# Nanobody variants against a Knr4/Smi1-like domain-containing protein

Target sequence: MNSVHEIIEKIHNEWEIEPKKAIQRGMECPFPLQCSLNLKSKIYPQIPQVLLPKVLENFYTVSNGADLFKDQEYGQWGLKLYSIEEVIFASKIYKSNRNNDALQSDLIIGEFYGDSDLLLVRCDPNSDDYGSIFVVLPIDQRQDWYIVANTFQEFISKFYETQGDKFWEP

Starting nanobody, numbered sequentially along the chain: EVQLVESGGGLVQPGGSLRLSCAASGFIIGYSAISWVRQAPGKGLEWIGRIRRLGVIQYNPSLKSLVTISRDNSKNTLYLQMNSLRAEDTATYYCARPVYHLPGKFYWGQGTTVTVSS

Co-folded model of the target and the binder:
């Protein structure tokens, strides 16, 4: 499995220069997709009272947020990975809005364009699910959310390989 | 500009059926998660179901036997078929598409009102 740095380098070289049509599940998307990185070297992310999984720290040392496979025509597809500042803000809002099932160790690291789904990482080092990646379905109960990867490295690798497909959806 | 326009509401007898439409513009309906939601008079919002890309549909389990969601991509239109209607199904029915950058926020239509009464 490629490192987060290797995947980000591939994204930079293949998807950042100009929008192009992705192939998802064997079909060409009807709109062009593009990635936009925020390449800033040597940023060491710190979030109060949170221990970030190492592979997620590695992402932020290369890019403080990103737009991945964003629909350039309608704005209805893609993933926004939040900057550290946005992670702090979005996680606070998420916990305020879901006080019945949000966990303190939940960290919101992104949002999907064109729908209201969120990207969540589990940040409790004492939990079996530490570092696991979830897709939050805002109108569903927590038990109906997707567990989409065991690590951010696994998630970003598969998201890149599928050219921005929501590979967790049946 | 994203727009959603619901239609097909009206007065219907208990046990009857009705098909609602949601005409969408400003986006490709086949590449968005889009929902039917209803609000009975004096009540909160109730999610009916959602259709995703590839036609995968998720229903509110309490309504699954009473409703069918479908989509016509060539007309950019979403449908809600409702059967065996009861007085408690009286509500304003909306289709909704999520808003970029605002988790939990949706574009809404003006709604179409269904009244189930004998």
């Amino acid at each position: 499995m490629n490192s987060v740095h290797e995947i980000i380098e591939k994204i930079h070289n293949e998807w950042e220069i100009e929008p192009k049509k992705a192939i998802q599940r064997g079909m060409e998307c009807p709109f062009p997709l593009q990635c936009s990185l925020n390449l800033k070297s040597k940023i060491y992310p710190q979030i109060p009272q949170v221990l970030l999984p190492k592979v997620l720290e590695n992402f932020y040392t290369v890019s403080n947020g990103a737009d991945l496979f964003k629909d350039q025509e309608y704005g209805q597809w893609g993933l926004k990975l939040y900057s550290i500042e946005e992670v702090i803000f979005a996680s606070k809002i998420y916990k305020s809005n879901r006080n019945n099932d949000a966990l303190q160790s939940d960290l919101i690291i992104g949002e999907f364009y064109g729908d209201s789904d969120l990207l969540l990482v589990r940040c409790d080092p004492n939990s079996d699910d530490y570092g696991s990646i979830f897709v939050v379905l805002p109108i569903d109960q927590r038990q109906d959310w997707y567990i989409v990867a065991n690590t951010f490295q696994e998630f970003i690798s598969k998201f890149y390989e599928t050219q921005g497909d929501k590979f967790w959806e049946p | 500009e994203v727009q959603l326009v619901e239609s097909g509401g009206g007065l219907v007898q208990p046990g009857g059926s009705l098909r609602l439409s949601c005409a969408a513009s400003g986006f490709i309906i086949g590449y968005s998660a889009i929902s039917w939601v209803r609000q009975a008079p004096g009540k909160g919002l109730e999610w009916i179901g959602r259709i995703r890309r590839l036609g995968v549909i998720q229903y509110n389990p309490s309504l699954k036997s009473l409703v069918t969601i479908s989509r016509d991509n060539s007309k950019n239109t979403l449908y809600l078929q409702m059967n065996s209607l009861r007085a408690e199904d009286t509500a304003t029915y909306y289709c909704a598409r999520p808003v970029y950058h605002l988790p939990g926020k949706f574009y809404w239509g003006q709604g179409t009102t269904v009244t189930v009464s004998s």

All structures and binding effects described here were computed rather than measured.

## CDR2 and CDR3 at the target's acidic surface

The first candidate combined Arg53Tyr and Gly104Asn. The binder's Arg53 formed a salt bridge with target Asp165, hydrogen-bonded to Gln24 and lay against Trp77, close to the like charge of Arg25. Binder Gly104 had no stable contact. Predicted binding went down, and the starting design remained the running best. The variant could not be placed reliably, so the loss of the salt bridge is only a possible explanation.

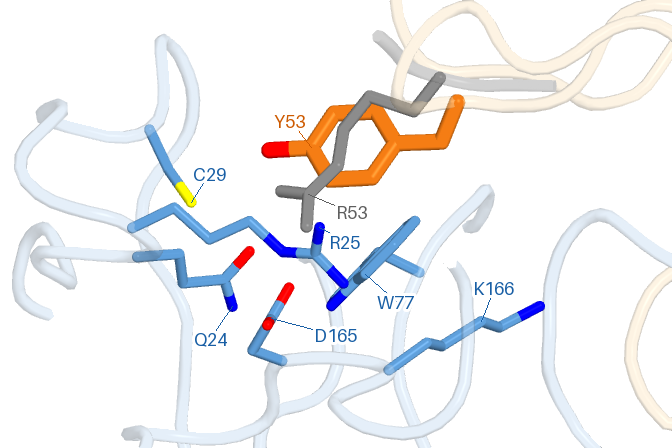
Arg53Tyr laid onto the earlier pose, with the old side chain gray, the new one orange, and target residues including Gln24, Trp77 and Asp165 blue. Here and below, any dashes link polar atoms that lie close in one sampled model; the text follows the consensus of the predictions, so the two can differ.

Ala33Gly was tried with His101Leu. Ala33 in CDR1 grazed target Gly114 and Asp115, while His101 in CDR3 rested against target Lys80 and Glu111 and hydrogen-bonded to the latter. The variant showed essentially unchanged predicted binding and was not kept. Leu101 reached target Ala90, a hydrophobic contact that may have offset the lost hydrogen bonds and reduced packing elsewhere in CDR3.

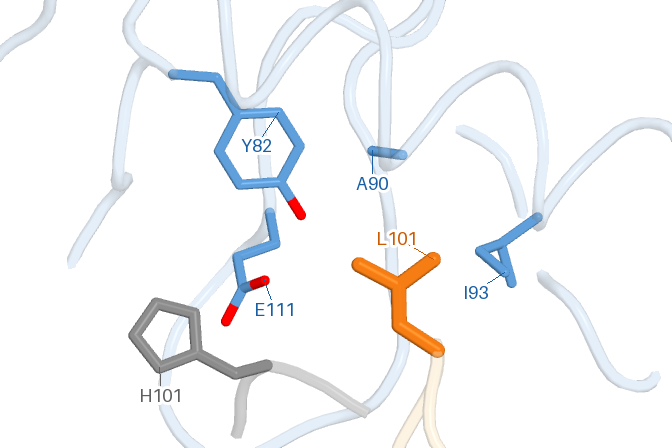
His101Leu, with the old binder laid onto the new pose, near target Ala90, Ile93 and Glu111.

Next came Gln58Lys and Tyr100Asn. Gln58 only brushed target Leu137 and Asp140, and Tyr100 lay against target Tyr113 and hydrogen-bonded to it. Set against the running best, the variant was superior in predicted binding, and both substitutions were carried forward. Lys58 met target Asp140 and formed a salt bridge with Asp144, while Asn100 bonded to the backbone of target Gly75 and Gly114. Binder Arg52 also gained a salt bridge to target Asp115. Charge pairing and a compact polar group at the backbone could both have helped.

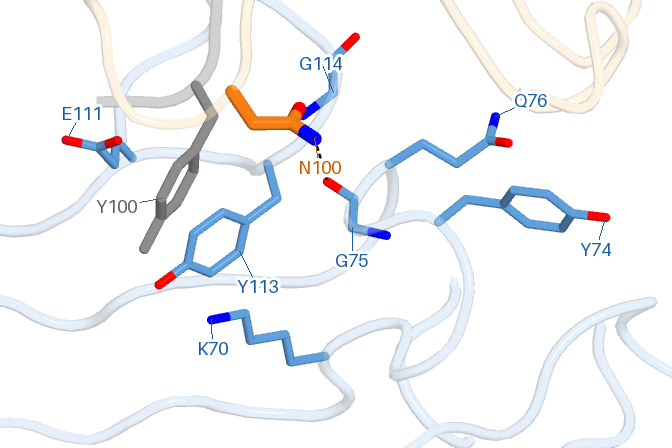
Tyr100Asn beside target Gly75, Tyr113 and Gly114.

Ser32His was paired with Arg50Asn. Ser32 lightly touched target Gln76 and Gly114, whereas Arg50 lay along target Ile139 and formed a salt bridge with Asp140. Predicted binding fell sharply, and the pair was dropped. No dependable pose emerged. A short, neutral asparagine could not preserve the salt bridge, though crowding by histidine may also have mattered.

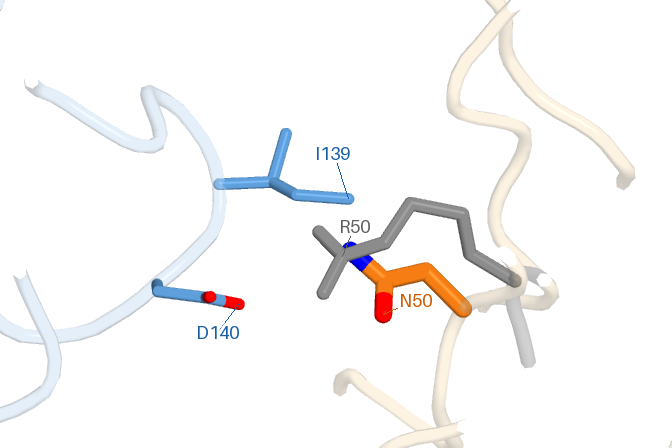
Arg50Asn beside target Ile139 and Asp140.

## CDR1 and contacts around the rim

Ser32Ala, on its own, removed the hydroxyl from the serine beside target Gln76 and Gly114. The variant showed about the same computed binding, so serine stayed. Alanine made the same light contacts, suggesting that the hydroxyl contributed little in this design.

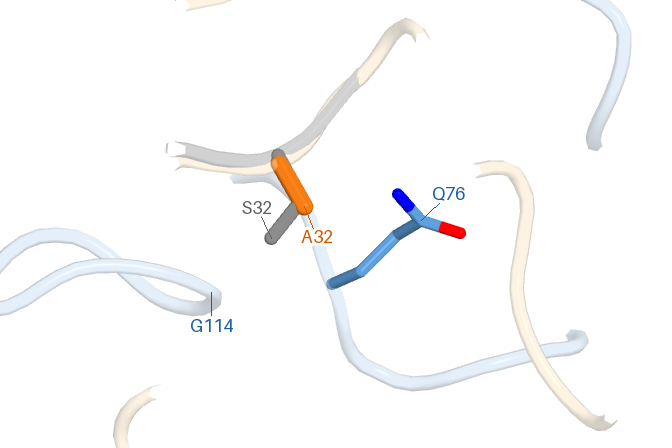
Ser32Ala beside target Gln76 and Gly114.

Phe27Leu, Tyr31Phe and Arg53Pro came together. Phe27 skimmed target Tyr74 and Gln76, and Tyr31 sat against target Pro30, Phe31 and Trp77, with a backbone hydrogen bond to Gln76. Arg53 engaged target Gln24, Trp77 and Asp165. Against the running best, predicted binding was inferior, and none was kept. The CDR1 contacts largely survived, but Pro53 retained only target Trp77, and binder Leu54 lost target Arg25. This points to CDR2 as the likelier source of the loss, without isolating it.

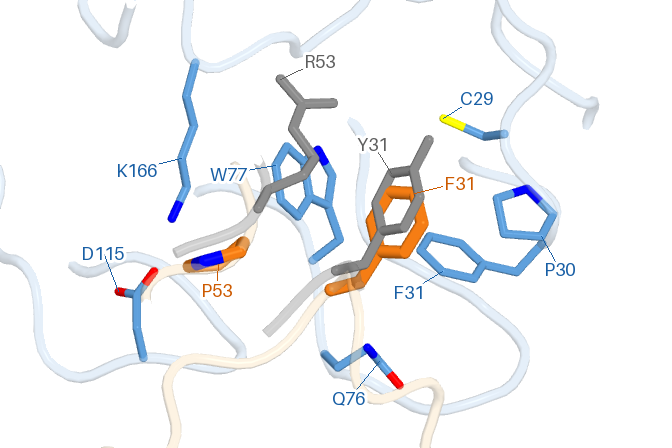
Tyr31Phe and Arg53Pro near target Pro30, Phe31, Gln76 and Trp77.

Leu54Glu and Lys58Arg replaced a leucine resting on target Arg25 and the lysine at target Asp140 and Asp144. Modelled binding stayed put, as did the running best. Arg58 kept a salt bridge, now with target Asp140, so either positive side chain seemed to suit that patch. Glu54 lay against target Pro170 and the like-charged Glu169, and binder Arg52 and Arg53 each lost a polar contact. The contacts do not explain why this carried no apparent cost.

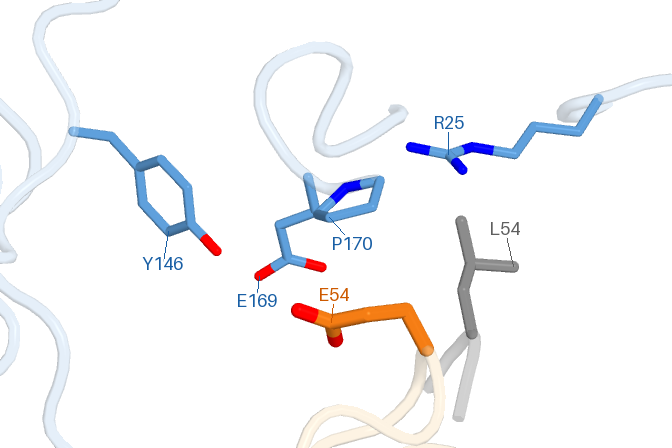
Leu54Glu near target Arg25, Glu169 and Pro170.

Phe106Leu altered a CDR3 residue that had touched target Ile139 in the starting design but had no consistent partner in the running best. The variant showed no real change in predicted binding and was set aside. Leucine found no partner either, as might be expected of a peripheral position.

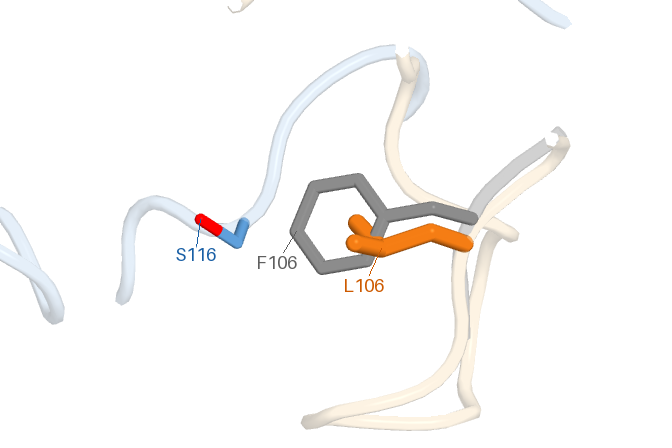
Phe106Leu near target Ser116.

Lys58Asn and Asn100Tyr changed the lysine paired with target Asp144 and the asparagine bonded to the backbone of target Gly75 and Gly114. Computed binding proved inferior to that of the running best, which was retained. Asn58 made no lasting contact, and Tyr100 returned to target Tyr113 without the backbone bonds. Either loss could account for the result, since the two positions had again changed together.

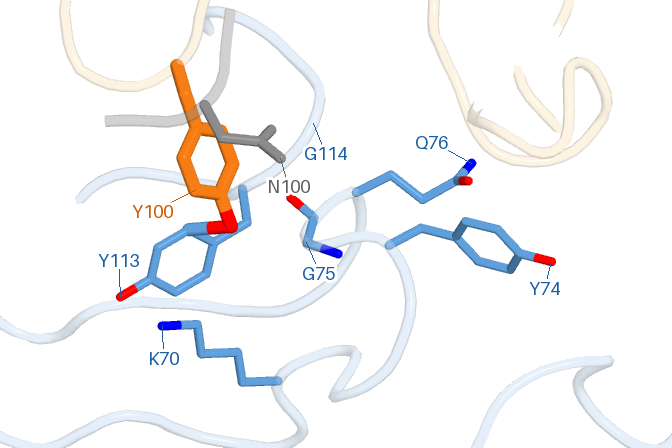
Asn100Tyr beside target Gly75, Tyr113 and Gly114.

Gly26Ile accompanied Pro98Lys. Gly26 lay at the edge of target Tyr74, and Pro98 pressed against target Asp115. Predicted binding dropped steeply, and neither was adopted. There was no trustworthy pose to interpret. Lysine may have been too long for the space despite the nearby negative charge, or isoleucine may have distorted a turn that relied on glycine.

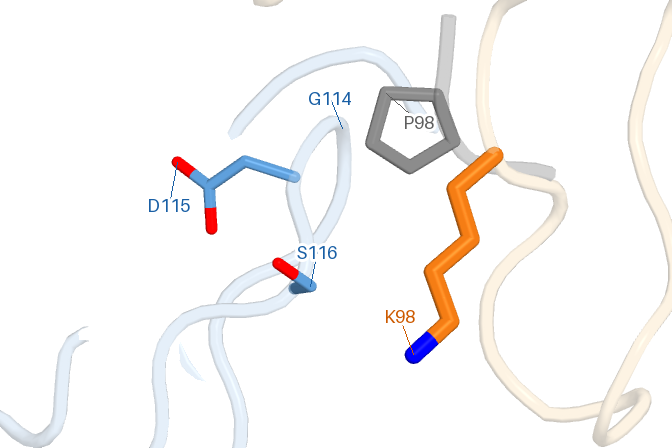
Pro98Lys beside target Gly114, Asp115 and Ser116.

Ile28His was made alone. Ile28 nestled among target Pro30, Phe31 and Tyr74, with a backbone hydrogen bond to Gln76. The variant showed reduced predicted binding, so isoleucine stayed. Histidine preserved the backbone bond and the Pro30 contact but lost both aromatic partners, and binder Arg52 lost its salt bridge to target Asp115. This cluster of target rings appeared to prefer a branched hydrophobic side chain to a polar one.

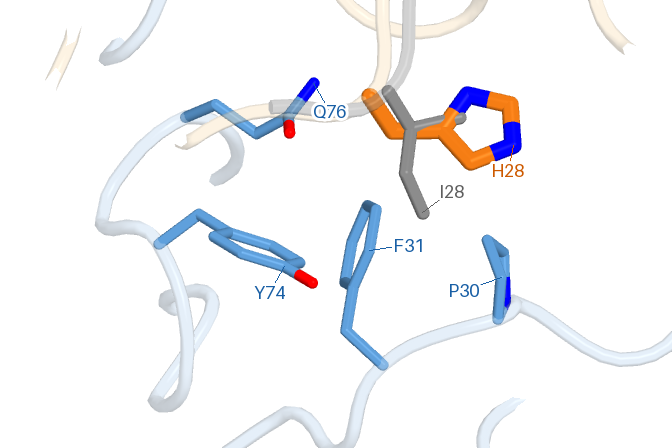
Ile28His among target Pro30, Phe31, Tyr74 and Gln76.

## CDR3 along target Glu111 to Leu118, and the CDR2 flank

Val56Thr and His101Gly changed residues lying against target Pro170 and Tyr113, respectively. Compared with the running best, the variant was far superior in predicted binding, and both were carried forward. The new residues made only faint contact, Thr56 with target Pro170 and Gly101 with target Glu111. The gains lay elsewhere, as binder Leu102 settled onto target Ala90 and binder Phe27 onto target Tyr74 and Gln76. Glycine may have let CDR3 reseat itself, although its effect was not separated from that of threonine.

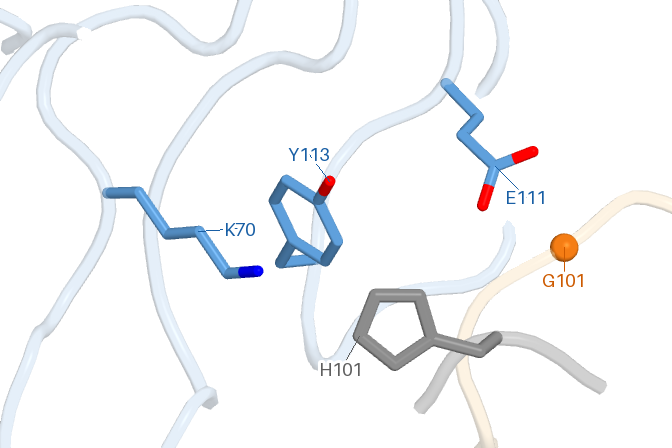
His101Gly near target Lys70, Glu111 and Tyr113.

Pro98Ala replaced the ring that rested on target Asp115 and Ser116. Predicted binding went up, and this became the running best. Alanine itself made only glancing contact, but binder Asn100 gained a backbone-to-backbone hydrogen bond with target Asp115. Releasing proline's constraint probably let the loop fit more closely, outweighing binder Phe27's lost contact with target Tyr74.

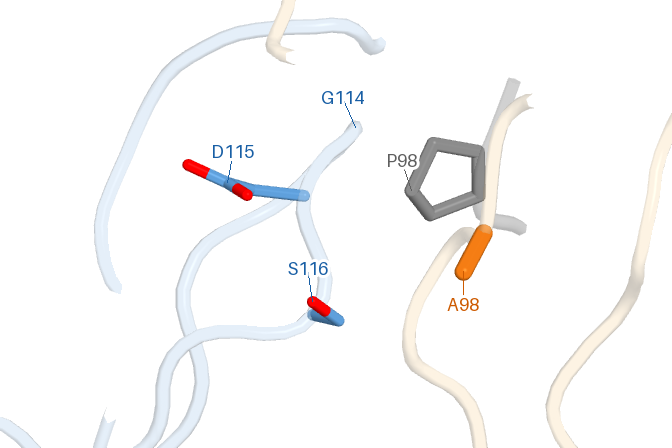
Pro98Ala beside target Gly114, Asp115 and Ser116.

Lys58Phe was combined with Asn100Lys. Lys58 now formed salt bridges with target Asp140 and Asp144, while Asn100 lay against target Glu111 and Ser116 and bonded to the backbone of Phe112, Asp115 and Asp117. The variant showed greatly reduced modelled binding and was rejected. Phe58 touched target Leu137 but could not pair with the acids, and Lys100 hardly engaged the target. At position 100, positive charge was apparently no substitute for well-placed hydrogen bonds.

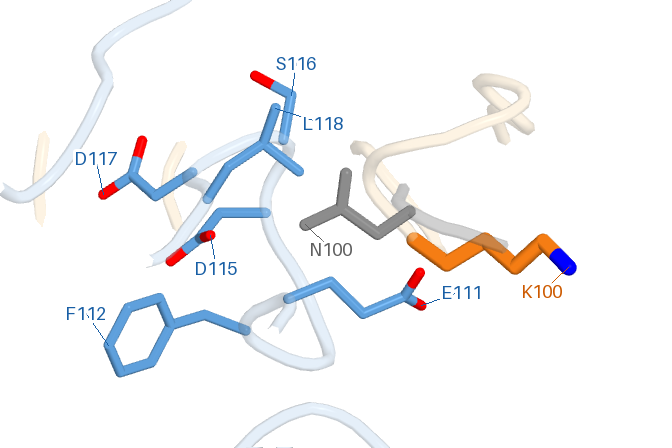
Asn100Lys near target Glu111, Phe112, Asp115, Ser116 and Asp117.

Ser32Ala, Ala98Pro and Asn100Ser followed. By this stage Ser32 hydrogen-bonded to target Gln76, Ala98 skimmed target Gly114 to Ser116, and Asn100 held its network of backbone bonds. Predicted binding was far inferior to that of the running best, which stood. Ala32 lost the hydrogen bond, Pro98 regained its packing, and Ser100 shifted to target Tyr113 and the backbone of Gly75 and Gly114. Reversing the favorable Pro98Ala likely cost something, and serine may have been too short to sustain asparagine's network.

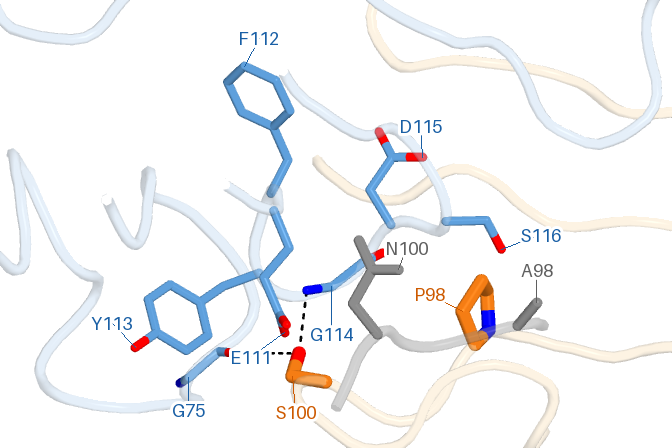
Asn100Ser and Ala98Pro near target Gly75 and Glu111 to Ser116.

Another candidate carried Ser32Glu, Arg97Thr and Ala98Tyr. Ser32 bonded to target Gln76, Arg97 brushed target Gln76 and Gly114, and Ala98 sat lightly against target Gly114 to Ser116. Computed binding went down heavily, and all were discarded. Glu32 met target Gly114 without the Gln76 bond, Thr97 lost touch, and Tyr98 lay on target Ser116. Added bulk and a negative charge beside an acidic loop were plausible causes.

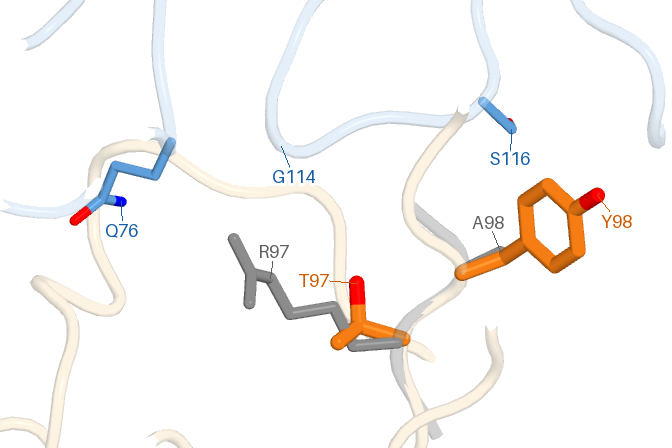
Ala98Tyr and Arg97Thr near target Gln76, Gly114 and Ser116.

Leu54Trp, Ala98Pro and Gly104Phe were made together. Leu54 rested on target Arg25, Ala98 grazed target Gly114 to Ser116, and Gly104 had no regular partner. The variant showed improved predicted binding and became the running best. Trp54 spread across target Gln24, Arg25, Met27 and Asp165, hydrogen-bonding to the last, while binder Arg53 gave up its bonds to that patch. Phe104 covered target Ser116, Leu118 and Pro138, binder Leu102 reached target Tyr94, and Pro98 again met target Asp115 and Ser116. Because alanine had beaten proline in isolation, the surface buried by the two aromatic residues was the likelier benefit.

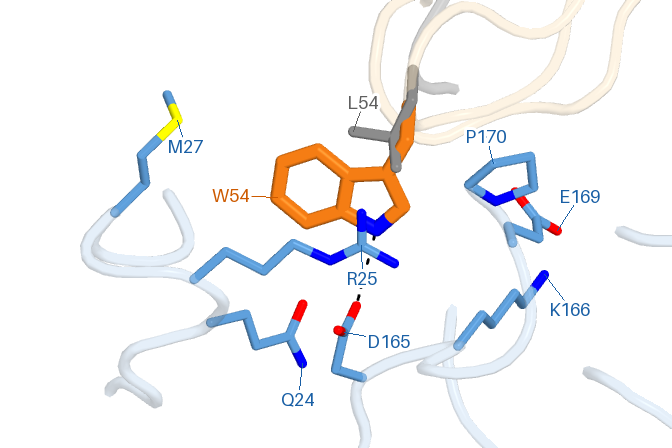
Leu54Trp beside target Gln24, Arg25, Met27 and Asp165.

Asn100Val was paired with Phe104Arg. Asn100 lay against target Tyr113 and hydrogen-bonded to Glu111 and the Gly114 backbone, while Phe104 covered target Ser116, Leu118 and Pro138. Set against the running best, the variant was far inferior in predicted binding and was not kept. Val100 touched target Glu111 and Tyr113 without hydrogen bonds. Arg104 bonded to the backbone of target Ser116 but left the hydrophobic patch, and binder Leu102 lost target Tyr94 and Leu118. New backbone bonds from binder Ala33 and Gly101 apparently could not compensate.

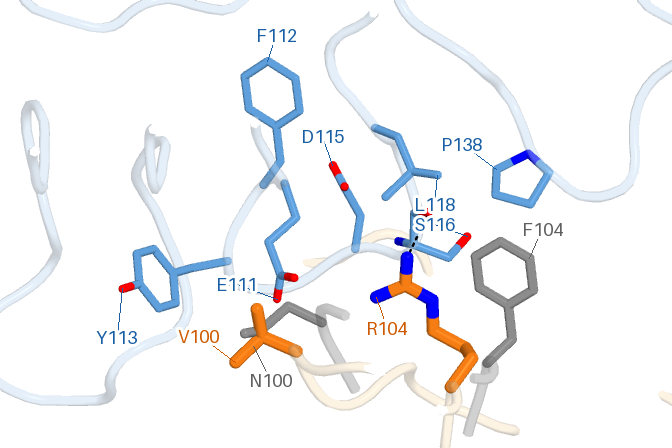
Asn100Val and Phe104Arg near target Glu111, Tyr113, Ser116, Leu118 and Pro138.

## The interface as a whole

The best design overall carried Leu54Trp, Val56Thr, Gln58Lys, Tyr100Asn, His101Gly and Gly104Phe. It was predicted to bind far better than the start, with a confidently modelled interface.

Its sequence: EVQLVESGGGLVQPGGSLRLSCAASGFIIGYSAISWVRQAPGKGLEWIGRIRRWGTIKYNPSLKSLVTISRDNSKNTLYLQMNSLRAEDTATYYCARPVNGLPFKFYWGQGTTVTVSS

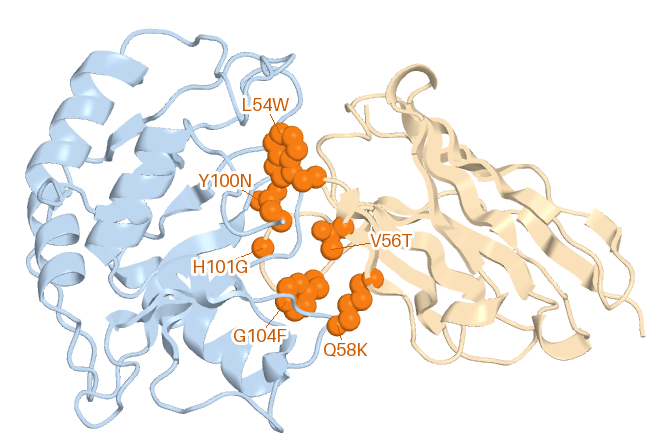
The final complex, with the target pale blue, the binder pale orange and the side chains that differ from the start as orange spheres.

The predictions favor positive side chains facing the target's acids: binder Arg50 at Asp140, Arg52 at Asp115, Asp117 and Glu169, and lysine or arginine at position 58 beside Asp140 and Asp144. Around these they favor hydrophobic cover, with Ile28 and an aromatic residue 31 on target Pro30 and Phe31, Trp47 on target Ile139, and Leu102 on the target helix bearing Ala90 and Tyr94. Trp54 and Phe104 extended that cover, though they were only introduced together.

Along target Glu111 to Asp117, the predictions favor a compact CDR3, with alanine or proline at 98, a hydrogen-bonding asparagine at 100 and glycine at 101. Alanine at 98 was never tried alongside Trp54 and Phe104. The changes to avoid are histidine at 28 and, on the less direct evidence of combined substitutions, loss of positive charge at 50, 53 or 58, large side chains at 32 or 98, replacement of Asn100, and arginine at 104.